Reading a nanobody interface on a RelE-family toxin

The surface in play is a patch on a bacterial toxin of the RelE/StbE family, the mRNA interferase half of a type II toxin-antitoxin pair. Toxins of this family stop protein synthesis by cutting messenger RNA. The patch combines the edge of an early strand, two helices rich in oily side chains, and a few loop residues. The binder is a nanobody, a single antibody domain that reaches its target mainly through three loops, CDR1, CDR2 and CDR3.

Target sequence: MLKLSYTSQFKRDYKRYEHNKTVVDALQEALNKLITEIPLPAKYKDHQLKGNLNNCRECHLTPDVLLLYRIQDEVLILVRIGTHSNLFN

Starting nanobody sequence: QVQLVETGGGLVQAGGSLRLSCATSGFTLSKSDLGWYRQAPGKERELVASIVLRAVIVYADSVKGRFTISRDNAKNTISLEMNSLKPDDTAVYYCNIQDIDNGEIENWGQGTQVTVSS

Numbering runs sequentially along each chain as shown, not by an antibody scheme. Structures and binding effects alike are computed, the effects by scoring the modelled interfaces; nothing here is measured.

In the starting model, CDR2 does most of the work. Binder L53 sits among target Y6, F10 and Y14, while V56 and V58 lie along the helix that carries L27, Q28, N32 and I35. Binder R54 forms a salt bridge with target E18. From CDR1, D33 hydrogen-bonds to target Y6, and in CDR3 the backbone of I100 pairs with K11. Each mutant below is compared with the working design, the best found up to that point.

1. How would L to M at position 53 plus I to S at position 57, both in CDR2, change the interaction with the target?

Prediction: they would weaken it greatly, so the working design stays as it was. L53 touches target Y6, F10 and Y14; M53 keeps these and also reaches L27, L31 and L78. The backbone of residue 57 still hydrogen-bonds to Q28 and N32. The contacts therefore don't explain the drop, and the two mutations can't be separated.

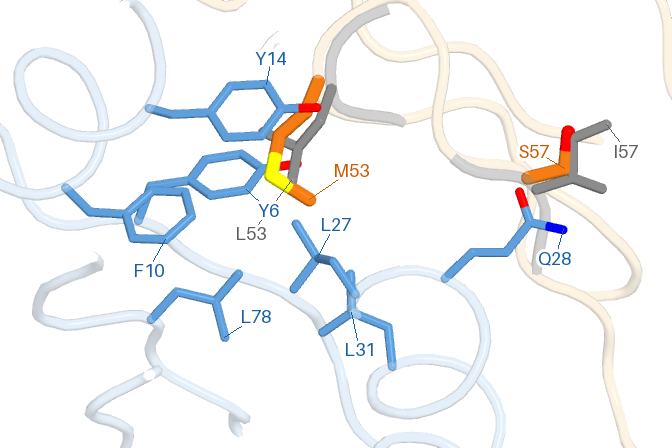
The mutations L to M at position 53 and I to S at position 57, with the old side chains in gray, the new ones in orange and target residues including Y6, F10, Y14 and Q28 in blue. The close-ups each come from a single predicted structure, whose polar contacts are dashed; the text follows the consensus of the predictions, so the two can differ.

2. Comment on whether D to K at position 33, in CDR1, favours or disfavours binding to the target.

Prediction: it strongly disfavours binding, and the mutation is dropped. D33 hydrogen-bonds to target Y6 and rests against it. K33 gives up both contacts and hydrogen-bonds to the backbone of L4 instead. A likely reason is that a long, positively charged side chain can't stand in for a short, acidic one beside Y6.

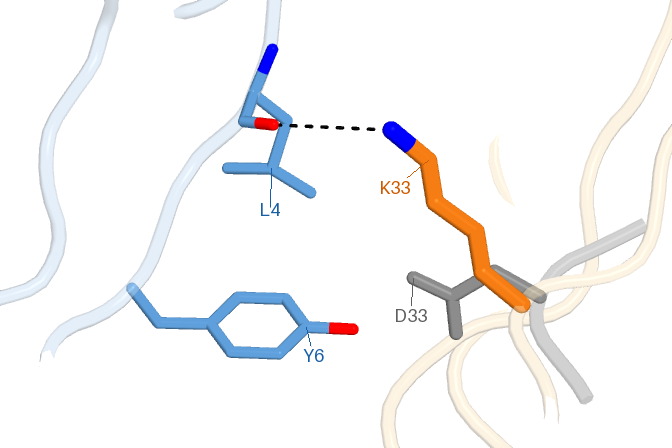
The mutation D to K at position 33, with target residues L4 and Y6.

3. How's binding affected by V to D at position 52, V to I at position 58 and Y to T at position 59, all in CDR2, together with E to K at position 106 in CDR3?

Prediction: very negatively, and the working design is unchanged. Before, V52 lies on target L4, V58 covers N32 and I35, the backbone of Y59 pairs with N32, and E106 only grazes K3. The mutant yields no reliable placement, so its new contacts can't be read. Putting an acid beside oily L4 may contribute, but four mutations arrive together.

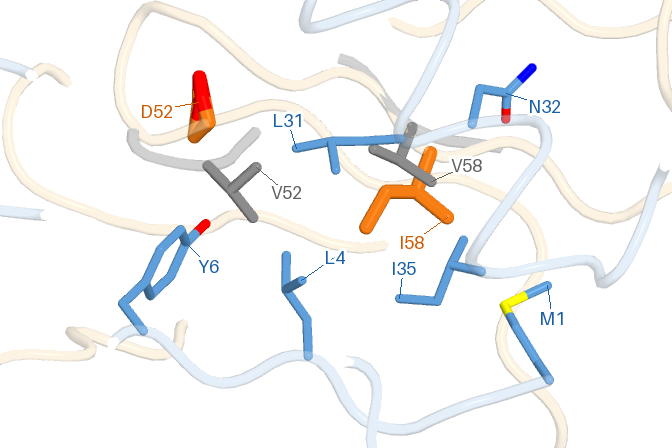
The mutations V to I at position 58 and V to D at position 52, with target residues including L4, N32 and I35.

4. If V to I at position 52, V to P at position 56 and I to G at position 57 were made in CDR2, with E to K at position 106 in CDR3, would binding to the target suffer?

Prediction: yes, binding would suffer badly, and none of the four is kept. V52 covers target L4, V56 touches L27 and Q28, and the backbone of I57 holds Q28 and N32. Again the model can't settle on a placement. Proline and glycine both alter how a loop holds its shape, which could disturb the CDR2 backbone pairing, though no single mutation can be blamed.

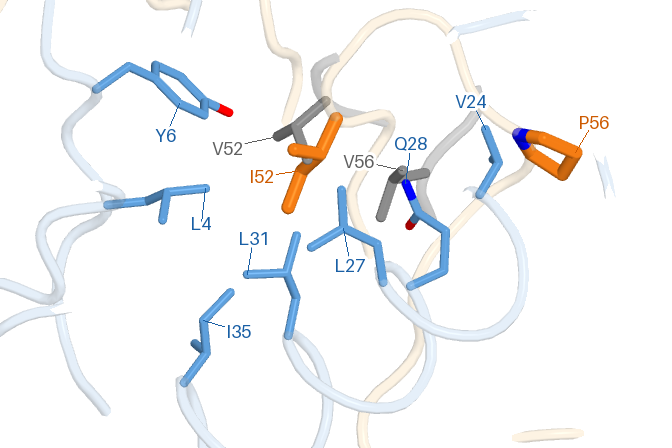
The mutations V to I at position 52 and V to P at position 56, with target residues including L4, L27 and Q28.

5. How would D to I at position 33 in CDR1, with L to F at position 53, V to Y at position 58 and Y to S at position 59 in CDR2, change the interaction with the target?

Prediction: they would weaken it greatly, so the working design carries on unaltered. The set touches D33's hydrogen bond to target Y6, L53's place among Y6, F10 and Y14, V58's cover of N32 and I35, and the backbone bond from Y59 to N32. No dependable pose emerges. The larger aromatic rings at 53 and 58 may not fit, but the shares can't be divided.

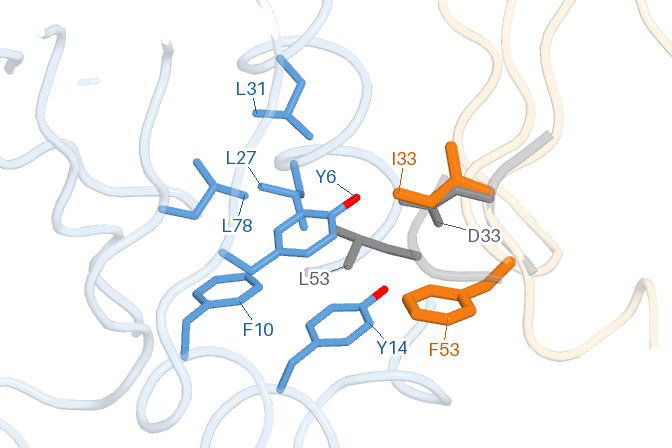
The mutations L to F at position 53 and D to I at position 33, with the mutant laid onto the earlier design's pose and target residues including Y6, F10 and Y14.

6. Comment on whether L to G at position 53, R to M at position 54, V to A at position 58 and Y to Q at position 59, all in CDR2, favour or disfavour binding to the target.

Prediction: they disfavour it, and all four are dropped. G53 and M54 have no lasting contact with the target, so the L53 packing and the R54 salt bridge with E18 both vanish. A58 touches L31 rather than N32 and I35, while the backbone of residue 59 still pairs with N32. The binder also settles in a different pose, plausibly because so much side chain and charge has gone at once.

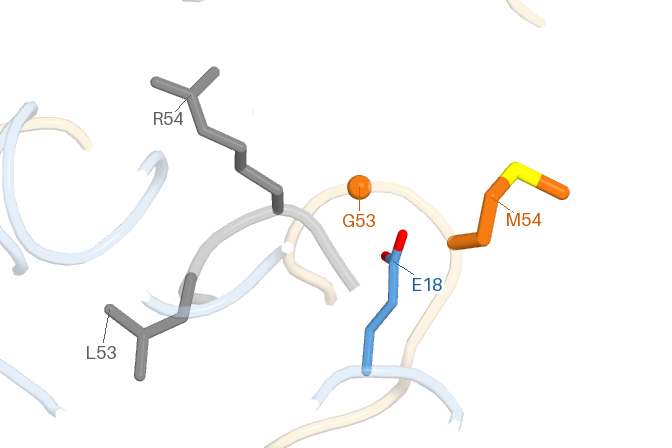
The mutations L to G at position 53 and R to M at position 54, with the old binder laid onto the new pose and target residue E18.

7. How's binding affected by V to N at position 58, in CDR2?

Prediction: very negatively, and V58 stays. V58 packs against target N32 and I35. N58 hydrogen-bonds to the backbone of N32 and still touches that residue, but it loses I35, and the neighbouring backbone bond from I57 to N32 goes too. The inference is that a polar amide is a poor exchange for an oily side chain next to I35.

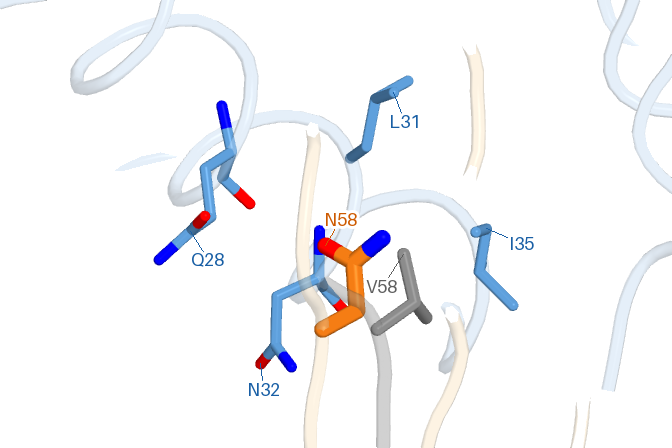
The mutation V to N at position 58, with target residues including N32 and I35.

8. If A to R at position 55 and V to I at position 58 were made, both in CDR2, would binding to the target suffer?

Prediction: no, binding would actually improve, and both mutations join the working design. A55 hardly meets target Q28, whereas R55 lies against V24. I58 keeps the V58 contacts with N32 and I35. The extra reach of arginine may help, but the pair was tested only together.

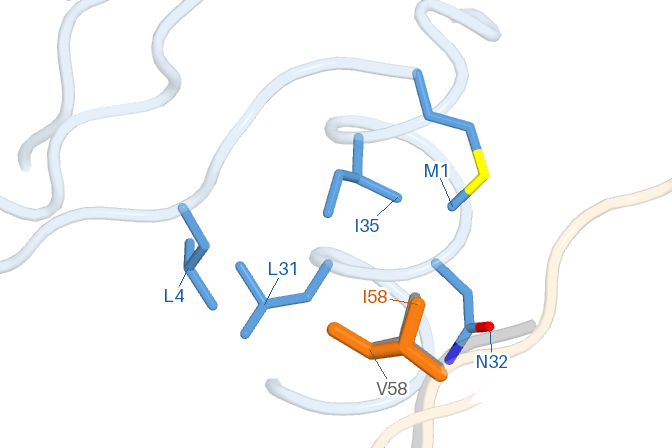
The mutation V to I at position 58, with target residues including L31, N32 and I35.

9. How would D to F at position 33 in CDR1 and I to L at position 57 in CDR2 change the interaction with the target?

Prediction: they would weaken it greatly, so neither is kept. F33 finds no stable contact, and D33's hydrogen bond to target Y6 is lost. L57 keeps the backbone bonds to Q28 and N32 and adds packing on Q28, while I100 loses its backbone bond to K11. The contacts point towards the loss of the acid at 33, though the two mutations weren't separated.

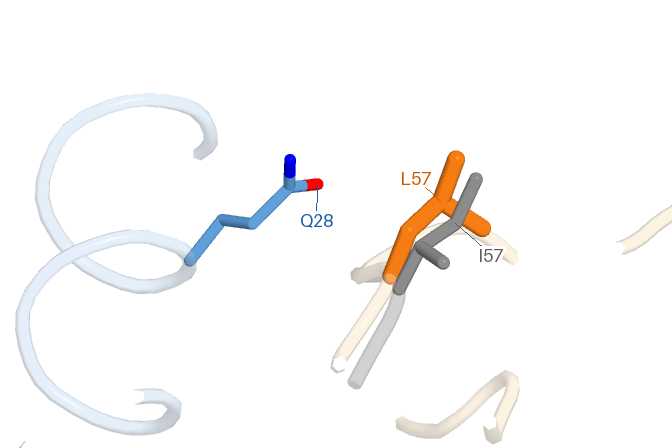
The mutation I to L at position 57, with target residue Q28.

10. Comment on whether L to Q at position 53, in CDR2, favours or disfavours binding to the target.

Prediction: it strongly disfavours binding, and L53 stays. L53 packs on target Y6, F10 and Y14, and its backbone hydrogen-bonds to Y14. With Q53 the model no longer gives a trustworthy pose. This mutation stands alone, so the likely reason is that a polar amide is poorly suited to an oily, aromatic pocket.

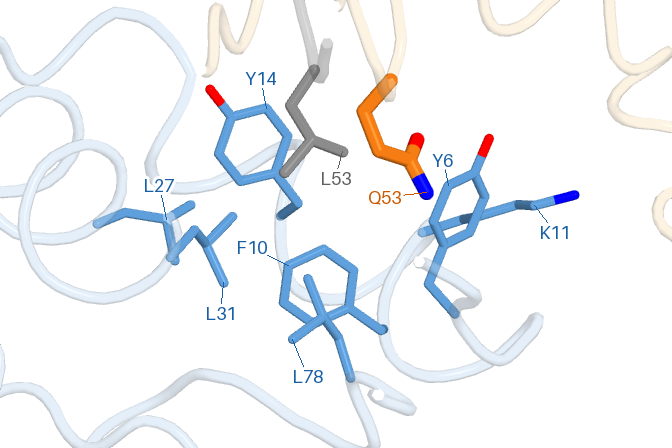
The mutation L to Q at position 53, with target residues including Y6, F10 and Y14.

11. How's binding affected by Q to R at position 98, in CDR3?

Prediction: positively, and R98 enters the working design. Q98 has no lasting contact with the target, while the R98 side chain hydrogen-bonds to the backbone of L4. Arginine's longer, hydrogen-bonding side chain probably lets it reach the strand edge.

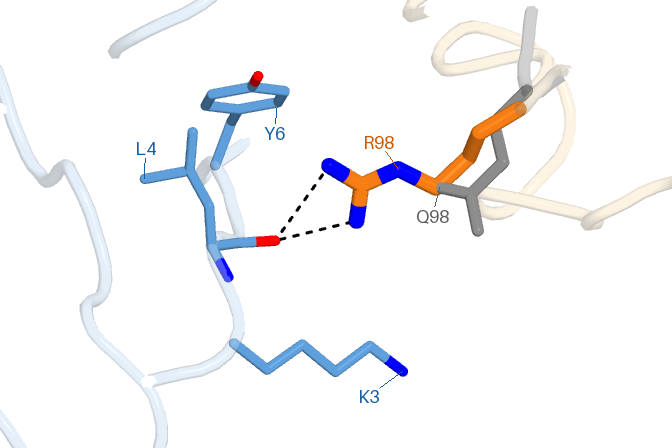
The mutation Q to R at position 98, with target residues K3, L4 and Y6.

12. If V to I at position 56, I to L at position 57 and I to V at position 58 were made in CDR2, with G to Q at position 103 in CDR3, would binding to the target suffer?

Prediction: no, binding would improve, and all four are carried forward. I56 extends V56's contact with target Q28 to L27 and L31. Residues 57 and 58 keep their contacts. Q103, where glycine had none, hydrogen-bonds to S5 and to the backbone of L4 and Y6. E106 gains a salt bridge with K3 and the D101 backbone a bond to K11, although R98 now sits near the like-charged K3 and L53 loses its backbone bond to Y14. The new polar side chain at 103 is a plausible contributor, not a proven one.

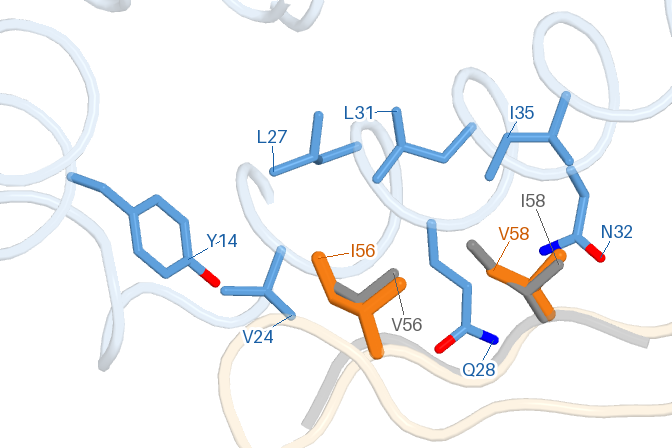
The mutations V to I at position 56 and I to V at position 58, with target residues including L27, Q28, L31 and I35.

13. How would Q to L at position 103, in CDR3, change the interaction with the target?

Prediction: it would weaken it, so Q103 stays. L103 still packs on target S5 and Y6 but loses every side-chain hydrogen bond to L4, S5 and Y6, and D101 loses its backbone bond to K11. Leucine can't hydrogen-bond through its side chain, which probably accounts for much of the loss.

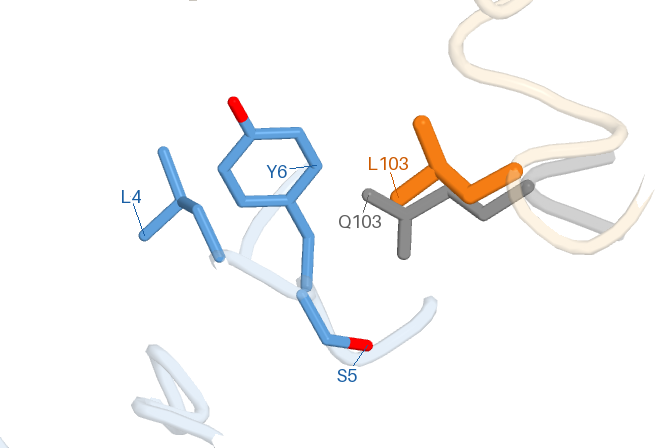
The mutation Q to L at position 103, with target residues L4, S5 and Y6.

14. Comment on whether D to E at position 101, in CDR3, favours or disfavours binding to the target.

Prediction: it does neither, and the working design keeps D101. The backbone bond to target K11 remains, and E101 adds a salt bridge to the same lysine. The contacts alone would suggest a gain; perhaps a charge pair this exposed to water is worth little.

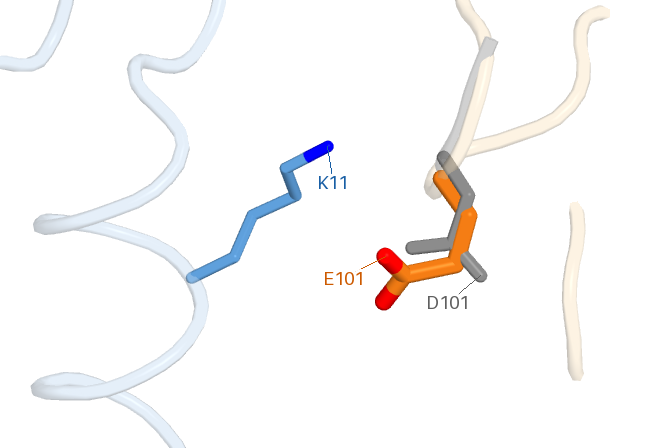
The mutation D to E at position 101, with target residue K11.

15. How's binding affected by R to F at position 98, in CDR3?

Prediction: very negatively, and R98 stays. R98 packs on target K3, despite the like charge, and hydrogen-bonds to the backbone of L4. F98 holds no steady contact. D101 loses its backbone bond to K11, and Q103 loses its bonds to S5 and the backbone of L4, while I56 gains V24. The inference is that an aromatic ring can't replace arginine's hydrogen bond.

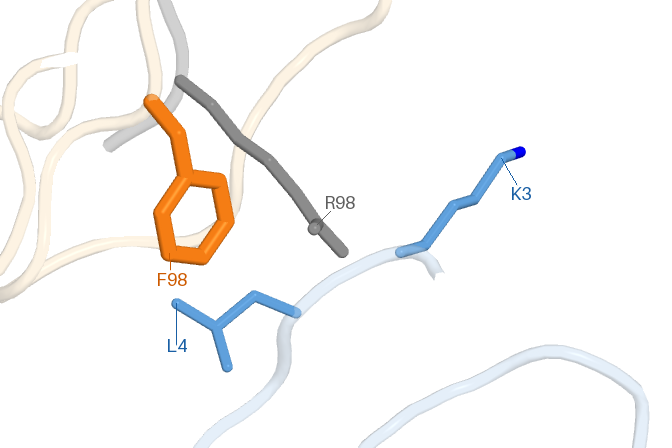
The mutation R to F at position 98, with target residues K3 and L4.

16. If D to N at position 33 in CDR1 and R to L at position 98 in CDR3 were made, would binding to the target suffer?

Prediction: yes, binding would suffer badly, and both are dropped. N33 only skims target Y6, and L98 makes no lasting contact. The backbone bonds from I100 and D101 to K11 disappear, as does V58's contact with N32; new packing of I56 on V24 and D61 on T36 doesn't make up for this. Losing charge at both sites may matter, but their shares are unknown.

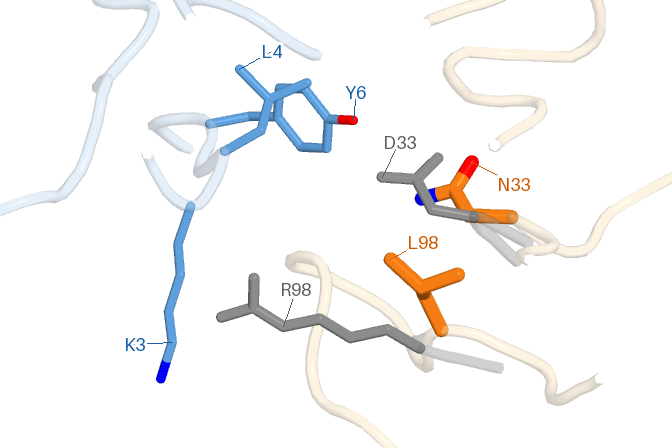
The mutations R to L at position 98 and D to N at position 33, with target residues K3, L4 and Y6.

17. How would I to N at position 56 in CDR2 and R to W at position 98 in CDR3 change the interaction with the target?

Prediction: they would weaken it greatly, so the working design is unchanged. N56 hydrogen-bonds to target Y14 and the backbone of Q28 and keeps L31, but loses L27. W98 has no steady contact, and bonds from D101 to K11 and from Q103 to the L4 backbone are lost. Tryptophan, though large, can't replace arginine's charge; how much N56 adds is unclear.

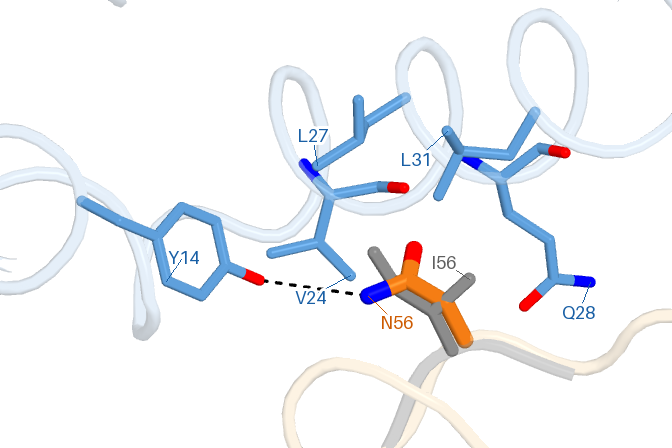
The mutation I to N at position 56, with target residues including Y14, L27, Q28 and L31.

18. Comment on whether V to L at position 58 in CDR2 and D to E at position 101 in CDR3 favour or disfavour binding to the target.

Prediction: they do neither, and the working design stays as it is. L58 keeps V58's contacts with target N32 and I35 and adds L31, while E101 adds a salt bridge to K11 beside the existing backbone bond. Since leucine and valine are both oily, the swap may simply change little.

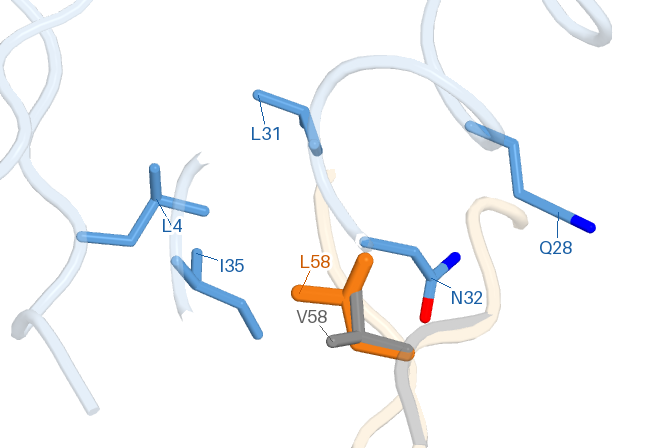
The mutation V to L at position 58, with target residues including L31, N32 and I35.

The best design overall is therefore the mutant from question 12. It differs from the start by R55, I56, L57, R98 and Q103, and its predicted binding is far better than the starting nanobody's.

Final nanobody sequence: QVQLVETGGGLVQAGGSLRLSCATSGFTLSKSDLGWYRQAPGKERELVASIVLRRILVYADSVKGRFTISRDNAKNTISLEMNSLKPDDTAVYYCNIRDIDNQEIENWGQGTQVTVSS

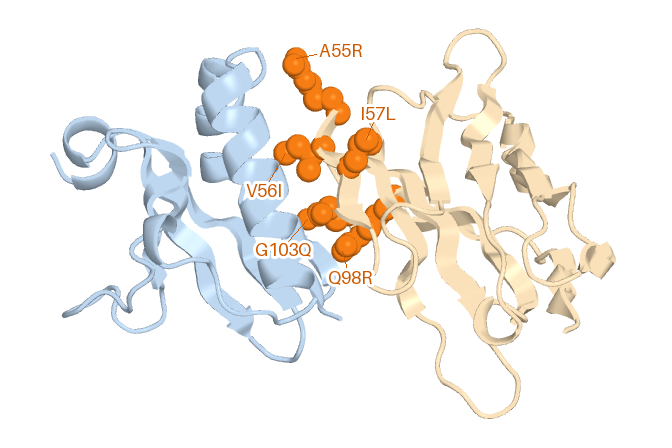
The whole final complex, with the target in pale blue, the binder in pale orange and the side chains that differ from the start as orange spheres.

What does this target want from a binder? The predictions favor an oily CDR2 against the helices. Position 53 wants leucine: glutamine alone fails there, and M, F and G all appear in mutants that lose ground. Position 58 wants an aliphatic side chain such as V, I or L, not asparagine. Isoleucine at 56 belongs to an improved set, whereas P and N there appear only in weakened ones. R54, facing target E18, looks worth keeping, though its loss was tested only among other changes.

Around the strand, the predictions favor polar and charged side chains. Keep D33 beside target Y6: lysine alone is harmful, and I, F and N fare badly in company. Keep R98 for the L4 backbone, since F alone is harmful and L and W occur in weakened pairs. Glutamine suits 103 better than leucine, and either acid serves at 101. E106 faces K3, and lysine there appears only in failed sets. Above all, avoid placing polar groups in the oily contacts, or oily ones where the strand offers hydrogen bonds.